The target was a Trm112 family protein, one of a group of small proteins best known as partners of methyltransferases.

Target sequence: MNSELLEIICCPETKQELLLAERDVVRKINRSIRDGAIKNRGGETVKERIDGGLIRKDGTVLYPIRKDIPILLIDESIKL

The binder was a nanobody (VHH), with the starting sequence: EVQLVESGGGLVQAGGSLRLSCVASGITINNGFYAWYRQPPGNERDWVATIHGSSIYYADSVKGRFTVSRDNAKNTLYLQMNSLEPEDTATYYCWDVIHLIWGQGTLVTVSS

Co-folded model of the target and the binder:
């Protein structure tokens, strides 16, 4: 993920800064996705793995990154 | 196993100061991703501050009064709270964003 892009993008809900998720967080999320154990904030079971994530600076919401594209939609986000 | 244990809470008069500690075990806290939260009585948890690597962020309500620091030798994260107000009364928690682990909390009561 380009660091210059991180300086421009923000949380669509709160406008707070977004931080790149650590590999361990991404791995844990993907394990839960594989087990069918995770719903997004829109209430749908997440079926597609993520390639990365952007975590709101308060540390409680993750926006998926898939194929280098950040998915900046509240309903697609994951509560941590 | 990874654990976070908060301490240092107590009763303090308005205008006073208090330093909270969050001791980590099972991990090294340097270059981590941690946050302080607080839960006022009867309310939701509110974000207080975040430390991510060398970057530190504060909620507007505490900026200028609270300071986050860490001591790598003691594997401890600190929250220095100055100019305390009754509205700062809450149970304070530390949150490890990488390991998705909350501490059990330490109660701070600020009296007028």
């Amino acid at each position: 993920m380009n660091s210059e892009l991180l300086e421009i993008i923000c949380c669509p809900e709160t406008k707070q800064e977004l931080l790149l998720a650590e590999r361990d967080v991404v791995r844990k999320i993907n394990r839960s996705i594989r087990d069918g154990a995770i719903k997004n904030r829109g209430g749908e079971t997440v079926k597609e793995r993520i390639d990365g994530g952007l975590i709101r600076k308060d540390g409680t919401v993750l926006y998926p990154i898939r194929k280098d594209i950040p998915i900046l939609l509240i309903d697609e986000s994951i509560k941590l | 196993e990874v654990q976070l244990v908060e301490s240092g809470g107590g009763l303090v008069q308005a205008g006073g100061s208090l330093r909270l500690s969050c001791v980590a075990s099972g991990i090294t806290i340097n270059n981590g991703f941690y946050a302080w939260y607080r839960q006022p009585p009867g309310n939701e948890r509110d974000w207080v501050a975040t430390i991510h690597g060398s970057s530190i962020y504060y909620a507007d309500s505490v900026k200028g009064r609270f300071t986050v620091s860490r001591d790598n030798a003691k594997n401890t994260l600190y929250l220095q709270m100055n100019s305390l107000e009754p509205e700062d009364t809450a149970t304070y928690y530390c949150w490890d964003v990488i390991h998705l682990i909350w501490g059990q909390g330490t109660l701070v009561t600020v009296s007028s």

Residues were numbered sequentially along each chain, not by an antibody scheme. The site on the target combined strand residues L19 and I55, a loop from K57 to T60, further loop residues E17, E22 and L80, and a helix bearing D24, V25 and K28.

At the start, binder Y37, T50 and W95 formed hydrogen bonds to the target backbone at D58, K57 and G59, respectively, and binder W47 lay against the same loop. Binder F33, H52 and Y57 gathered around target L19, while binder V97 rested on target I55 and G59.

All structures and effects on binding were computed estimates, untested by experiment. Each mutant was built from and compared with the baseline, meaning the best design up to that point.

## Mutant 1: L100D

Predicted binding to the target after L100D: greatly reduced. Binder L100, in CDR3, had packed against target L80, and the mutant could not be placed with confidence. Aspartate probably fared badly because it put a charge where two nonpolar side chains had met.

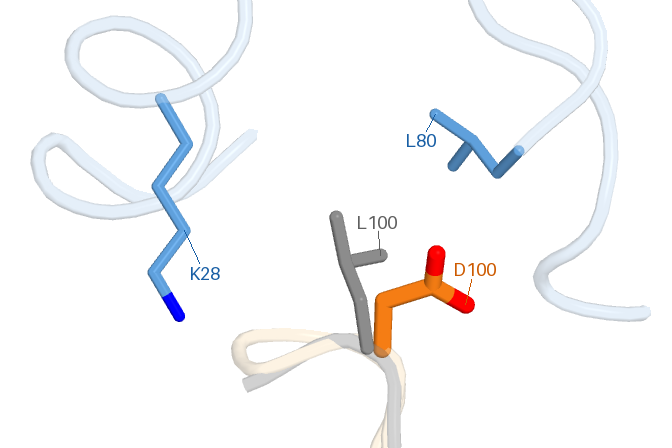
L100D laid onto the baseline pose, with the old side chain in gray, the new one in orange, and target K28 and L80 in blue. These views use one predicted model apiece and draw its polar contacts as dashes; only those that persist from model to model count as bonds in the text.

## Mutant 2: Y57R and I98S

Introducing Y57R and I98S into the binder sharply lowered its predicted affinity. In CDR2, Y57 had covered target E17, L19 and K57, while I98 in CDR3 had leaned on target E22. No reliable complex emerged. Losing the broad aromatic ring may have mattered, but the two effects could not be separated.

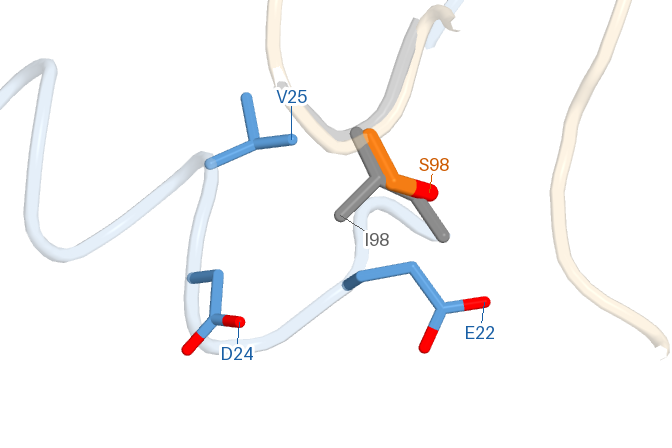
I98S overlaid on the baseline pose, near target E22, D24 and V25.

## Mutant 3: L100I

L100I made predicted binding much weaker. Isoleucine matches leucine in size but branches closer to the backbone. The mutant had no dependable pose, which suggested that packing on target L80 required a particular shape as well as hydrophobicity.

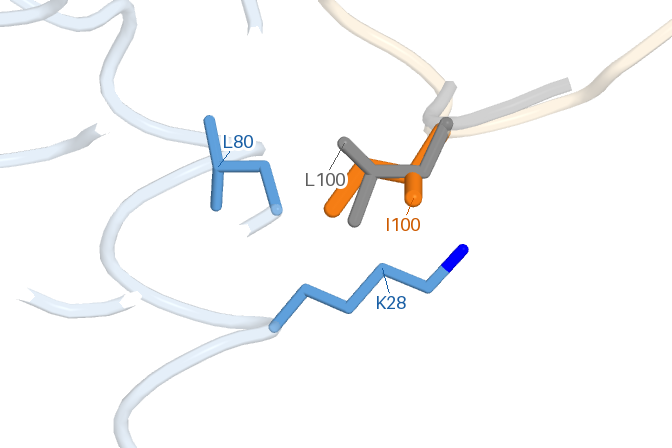
L100I beside target K28 and L80.

## Mutant 4: F33E

After F33E, modelled binding was greatly reduced. The CDR1 phenylalanine had covered target L19 and I55, and without it the binder's placement was uncertain. These nonpolar residues presumably offered a carboxylate nothing in return for the water it would shed.

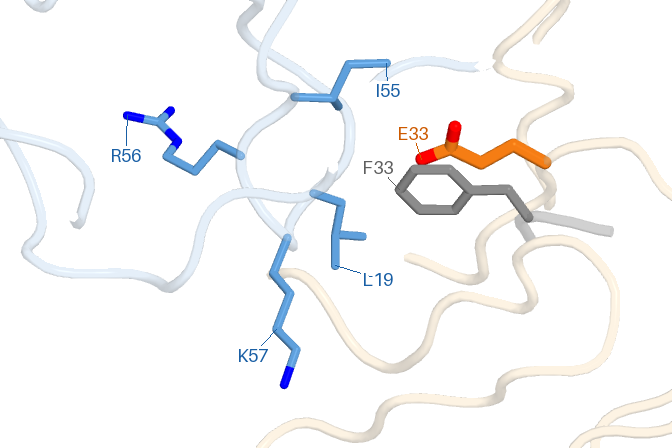
F33E with target L19, I55, R56 and K57.

## Mutant 5: Y57F and L100A

Introducing Y57F and L100A lowered the predicted affinity. The first mutation kept the ring that had met target E17, L19 and K57, whereas the second removed most of the side chain that had reached target L80. Alanine seemed the likelier cause, though the pair gave no trustworthy structure to check.

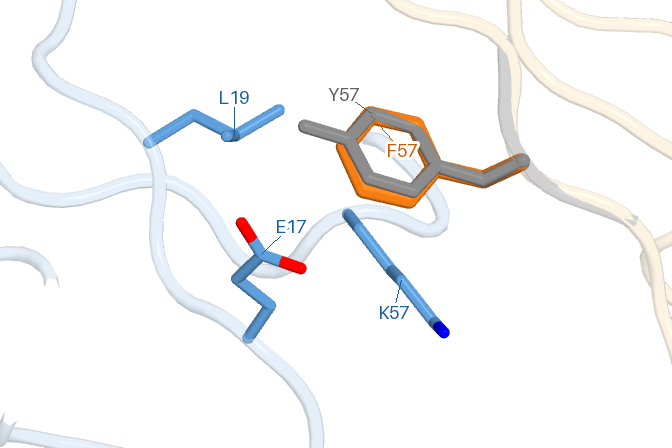
Y57F superimposed on the baseline pose, with target E17, L19 and K57.

## Mutant 6: A35Y

A35Y made computed binding far weaker. Binder A35, in CDR1, had only grazed target D58, and the mutant found no convincing fit. A light contact need not mean spare room, and tyrosine may have crowded the target loop.

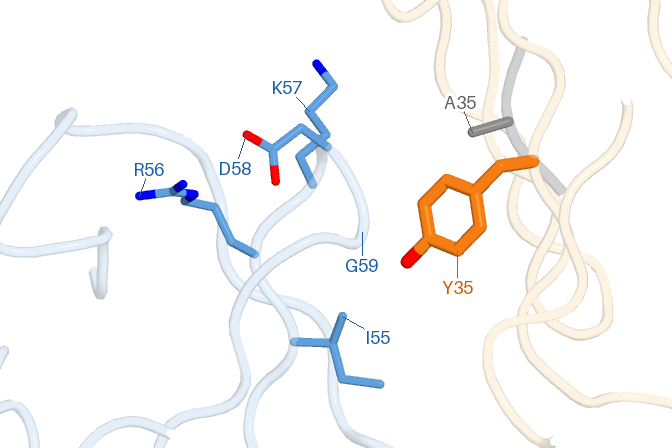
A35Y beside the target stretch from I55 to G59.

## Mutant 7: L100Y

Predicted binding after L100Y: sharply reduced. No well-defined contact replaced leucine's packing on target L80. A long, rigid ring with a polar tip was probably a poor match for that space.

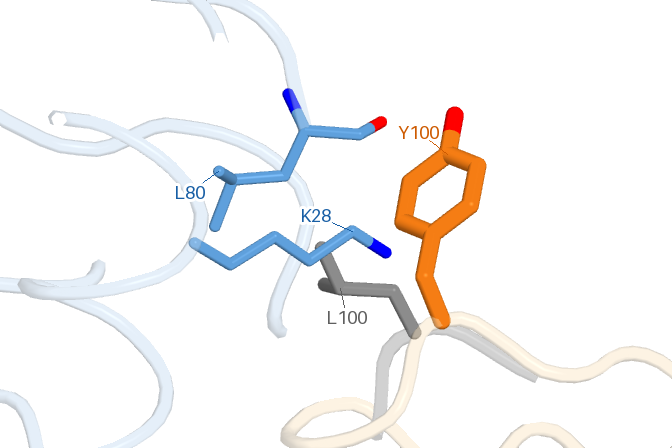
L100Y with target K28 and L80.

## Mutant 8: H52F and H99E

Putting H52F and H99E into the binder lowered its expected affinity. H52 in CDR2 had rested on target L19, and H99 in CDR3 had brushed target K28. Phenylalanine near leucine and glutamate near lysine both looked chemically reasonable, yet the complex became uncertain. The contacts did not explain this loss.

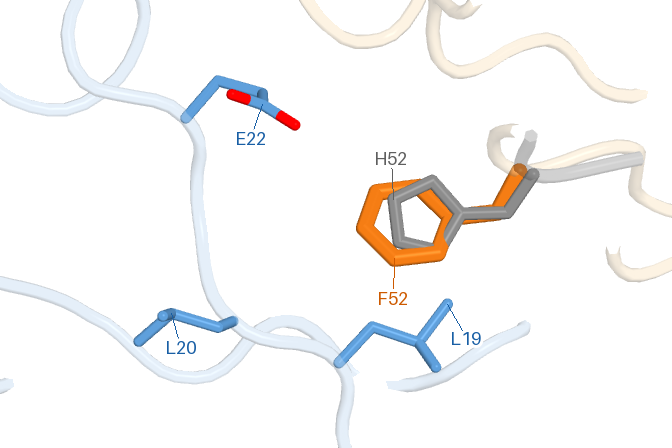
H52F near target L19, L20 and E22.

## Mutant 9: I98V and L100P

Together, I98V and L100P made predicted binding much weaker. The original residues had packed on target E22 and L80, respectively, and the new contacts could not be assigned. Proline restricts the backbone and lacks an amide hydrogen, so it may have distorted CDR3.

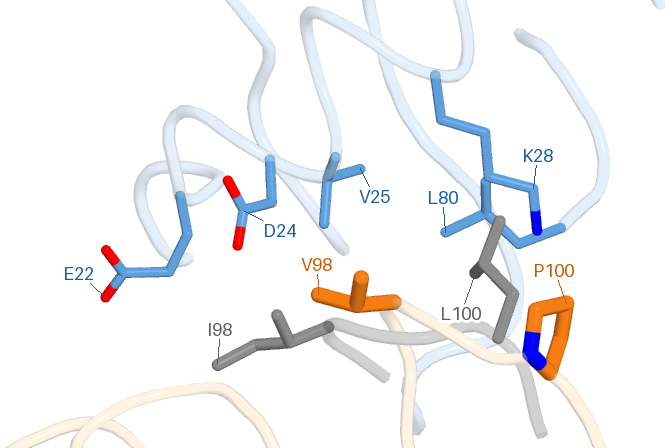
I98V and L100P with target E22, D24, V25, K28 and L80.

## Mutant 10: T50N

After T50N, computed binding fell steeply. Binder T50, in CDR2, had formed a hydrogen bond to the backbone of target K57, and the mutant lacked a credible pose. Asparagine can also form hydrogen bonds, but its polar atoms sit farther out and perhaps missed the required geometry.

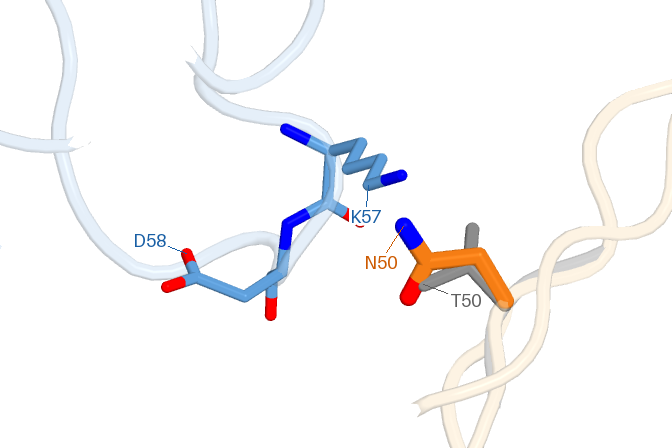
T50N laid onto the baseline pose, beside target K57 and D58.

## Mutant 11: Y57T and I98T

Introducing Y57T and I98T greatly lowered the modelled affinity. Smaller polar side chains replaced the ring over target E17, L19 and K57 and the isoleucine against target E22. Lost packing was a plausible cause, but the arrangement was unresolved and neither mutation was tested alone.

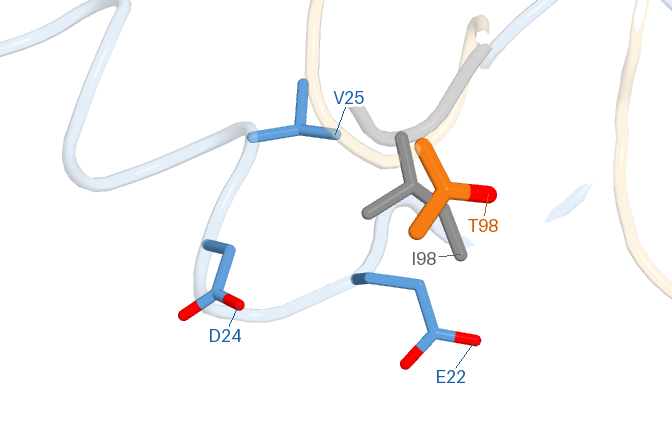
I98T near target E22, D24 and V25.

## Mutant 12: A35D and Y57N

A35D with Y57N made predicted binding weaker. Aspartate at binder position 35 might have repelled nearby target D58, while asparagine gave up the ring that had spanned target E17, L19 and K57. With no secure pose, either explanation remained possible. The starting design was still the baseline.

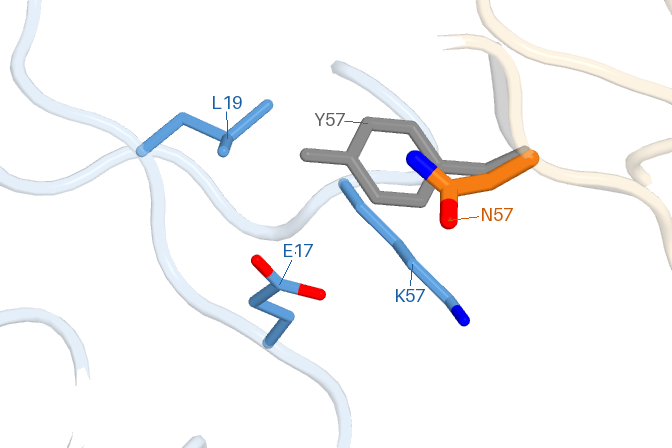
Y57N overlaid on the baseline pose, with target E17, L19 and K57.

## Mutant 13: I98V

Predicted binding to the target after I98V: improved. Valine kept the contact with target E22 and added packing on V25 in the target helix. Being one carbon smaller, it may have let CDR3 settle closer. This result also pointed to proline as the problem in mutant 9. I98V was carried forward as the new baseline.

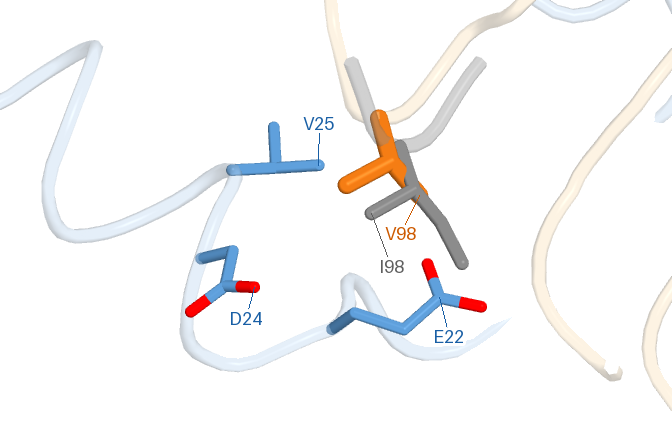
I98V with target E22, D24 and V25.

## Mutant 14: L100F

Introducing L100F sharply lowered the expected affinity. Leucine had still been packing on target L80, and phenylalanine yielded no reliable complex. The earlier loss with tyrosine was therefore unlikely to have come from its hydroxyl alone, since aromatic bulk itself seemed unwelcome.

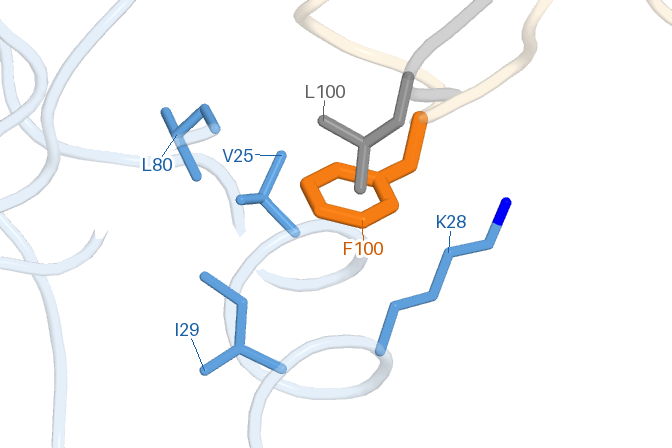
L100F among target V25, K28, I29 and L80.

## Mutant 15: F33V and V98S

F33V and V98S made modelled binding far weaker. Binder F33 had contacted target L19, I55 and G59, and binder V98 had contacted target E22 and V25. The mutant's placement was doubtful. Valine was perhaps too short to cover the patch under F33, although its effect was not isolated from that of serine.

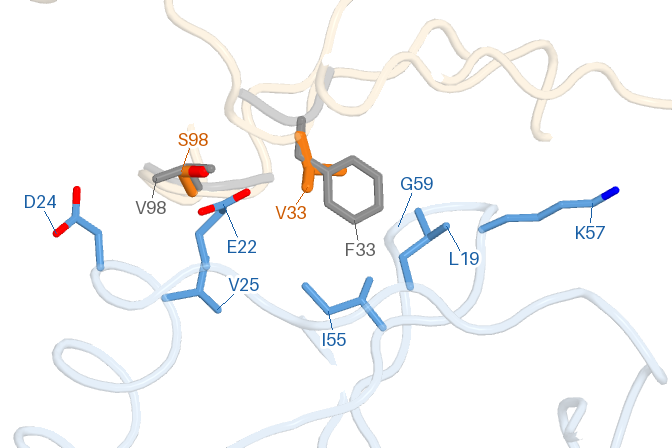
F33V and V98S with target L19, E22, D24, V25, I55, K57 and G59.

## Mutant 16: Y34N and G53R

After Y34N and G53R, predicted binding improved. Position 34 in CDR1 made no consistent target contact before or after. G53 in CDR2 had made none either, but arginine just reached target E22. Attraction between opposite charges may have helped, though an indirect effect of N34 could not be excluded. Both mutations joined I98V in the baseline.

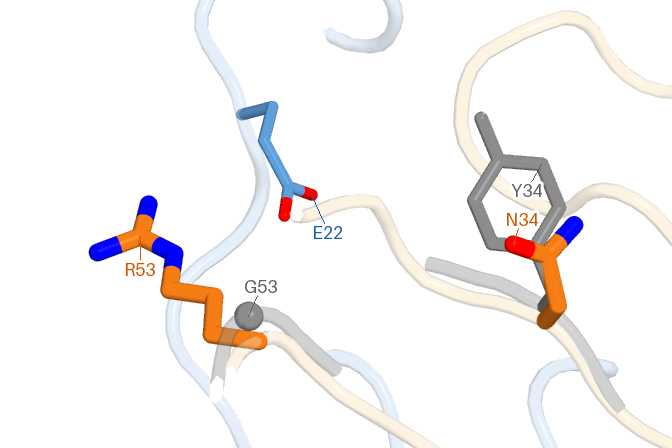
G53R and Y34N, shown with target E22.

## Mutant 17: F33Q and R53G

Introducing F33Q and R53G greatly lowered the computed affinity. In this baseline, binder F33 had packed on target L19, E22, I55 and G59, and binder R53 had lightly touched E22. The mutant could not be positioned reliably. Since earlier baselines had tolerated glycine at 53, replacing the ring with a flexible polar amide was probably the larger cost.

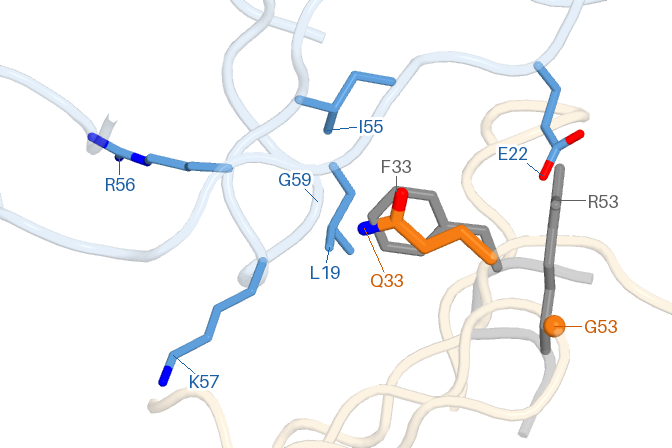
F33Q and R53G with target L19, E22, I55, R56, K57 and G59.

## Mutant 18: Y57F and V98S

Y57F and V98S made predicted binding stronger. Binder F57 lost the hydrogen bond that tyrosine had made to target E17 but kept the packing on E17, L19 and K57. Binder S98 stayed against target E22, and its backbone formed a hydrogen bond with the backbone of target V25.

Elsewhere, binder H52 gained a hydrogen bond to the backbone of target L20, and binder H99 gained both packing and a hydrogen bond with target D24. A small side chain at 98 may have allowed the loops to seat better, but the credit belonged to the pair. Their success also suggested that the accompanying mutations had driven the losses in mutants 2, 5 and 15, although the backgrounds differed. Both were carried forward.

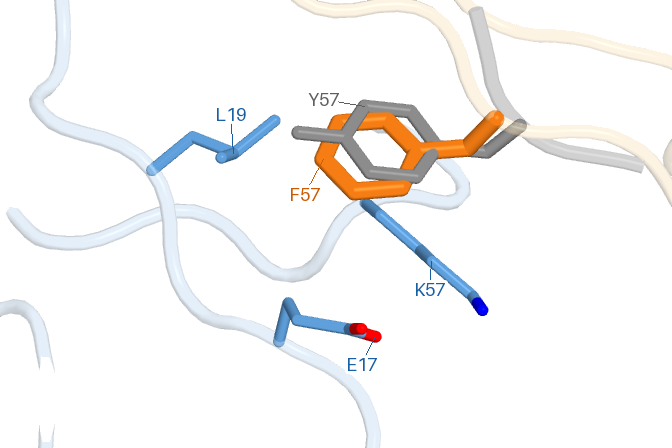
Y57F against target E17, L19 and K57.

## Mutant 19: W95N

Predicted binding after W95N: greatly reduced. Binder W95, in CDR3, had formed a hydrogen bond to the backbone of target G59, and no clear binding mode survived its replacement. Asparagine probably lacked the reach and bulk of the indole ring. The baseline was kept.

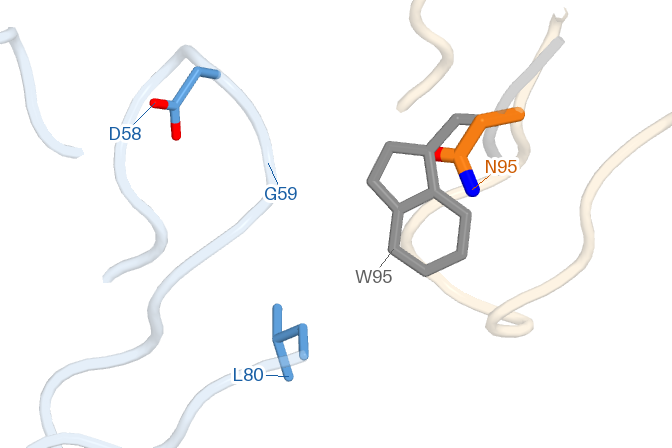
W95N near target D58, G59 and L80.

## The final design

The best design was mutant 18, which differed from the start by Y34N, G53R, Y57F and I98S. Its predicted binding was far better than that of the starting design, and its interface was modelled with confidence.

Final sequence: EVQLVESGGGLVQAGGSLRLSCVASGITINNGFNAWYRQPPGNERDWVATIHRSSIFYADSVKGRFTVSRDNAKNTLYLQMNSLEPEDTATYYCWDVSHLIWGQGTLVTVSS

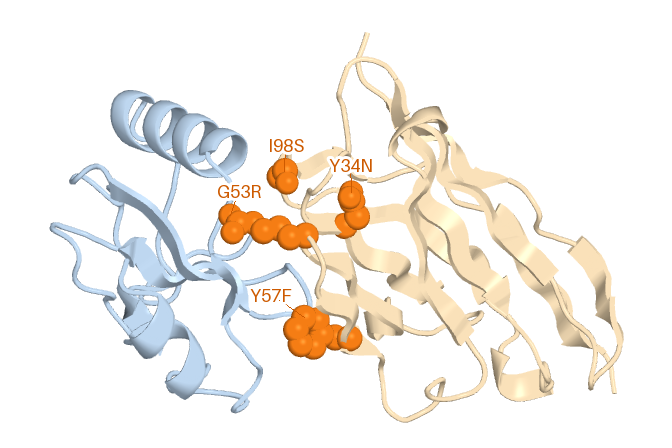
The whole final complex, with the target in pale blue, the binder in pale orange, and side chains that differ from the start as orange spheres.

## What the target wanted from a binder

The predictions favored aromatic cover for the target's hydrophobic strand residues, with binder F33 over L19 and I55 and a ring at binder position 57 across E17, L19 and K57. That ring did not need a hydroxyl. They also favored holding the backbone of the target's K57 to G59 stretch through hydrogen bonds from binder T50 and W95. Framework Y37 and W47 and CDR3 V97 contacted the same loop, but were never varied.

Near the target helix, the models preferred a small residue at binder position 98, either valine or, together with F57, serine. Binder H99 then met target D24 and K28, and leucine was the best residue tried at 100, where it finally packed on target V25, K28 and L80. Target E22 appeared to suit polar and positive partners, ending with a hydrogen bond to binder H52 and a salt bridge to binder R53.

The changes to avoid, by these predictions, were charge or loss of the ring at binder position 33, bulk at 35, asparagine at 50 or 95, and charged, aromatic or differently branched replacements for L100.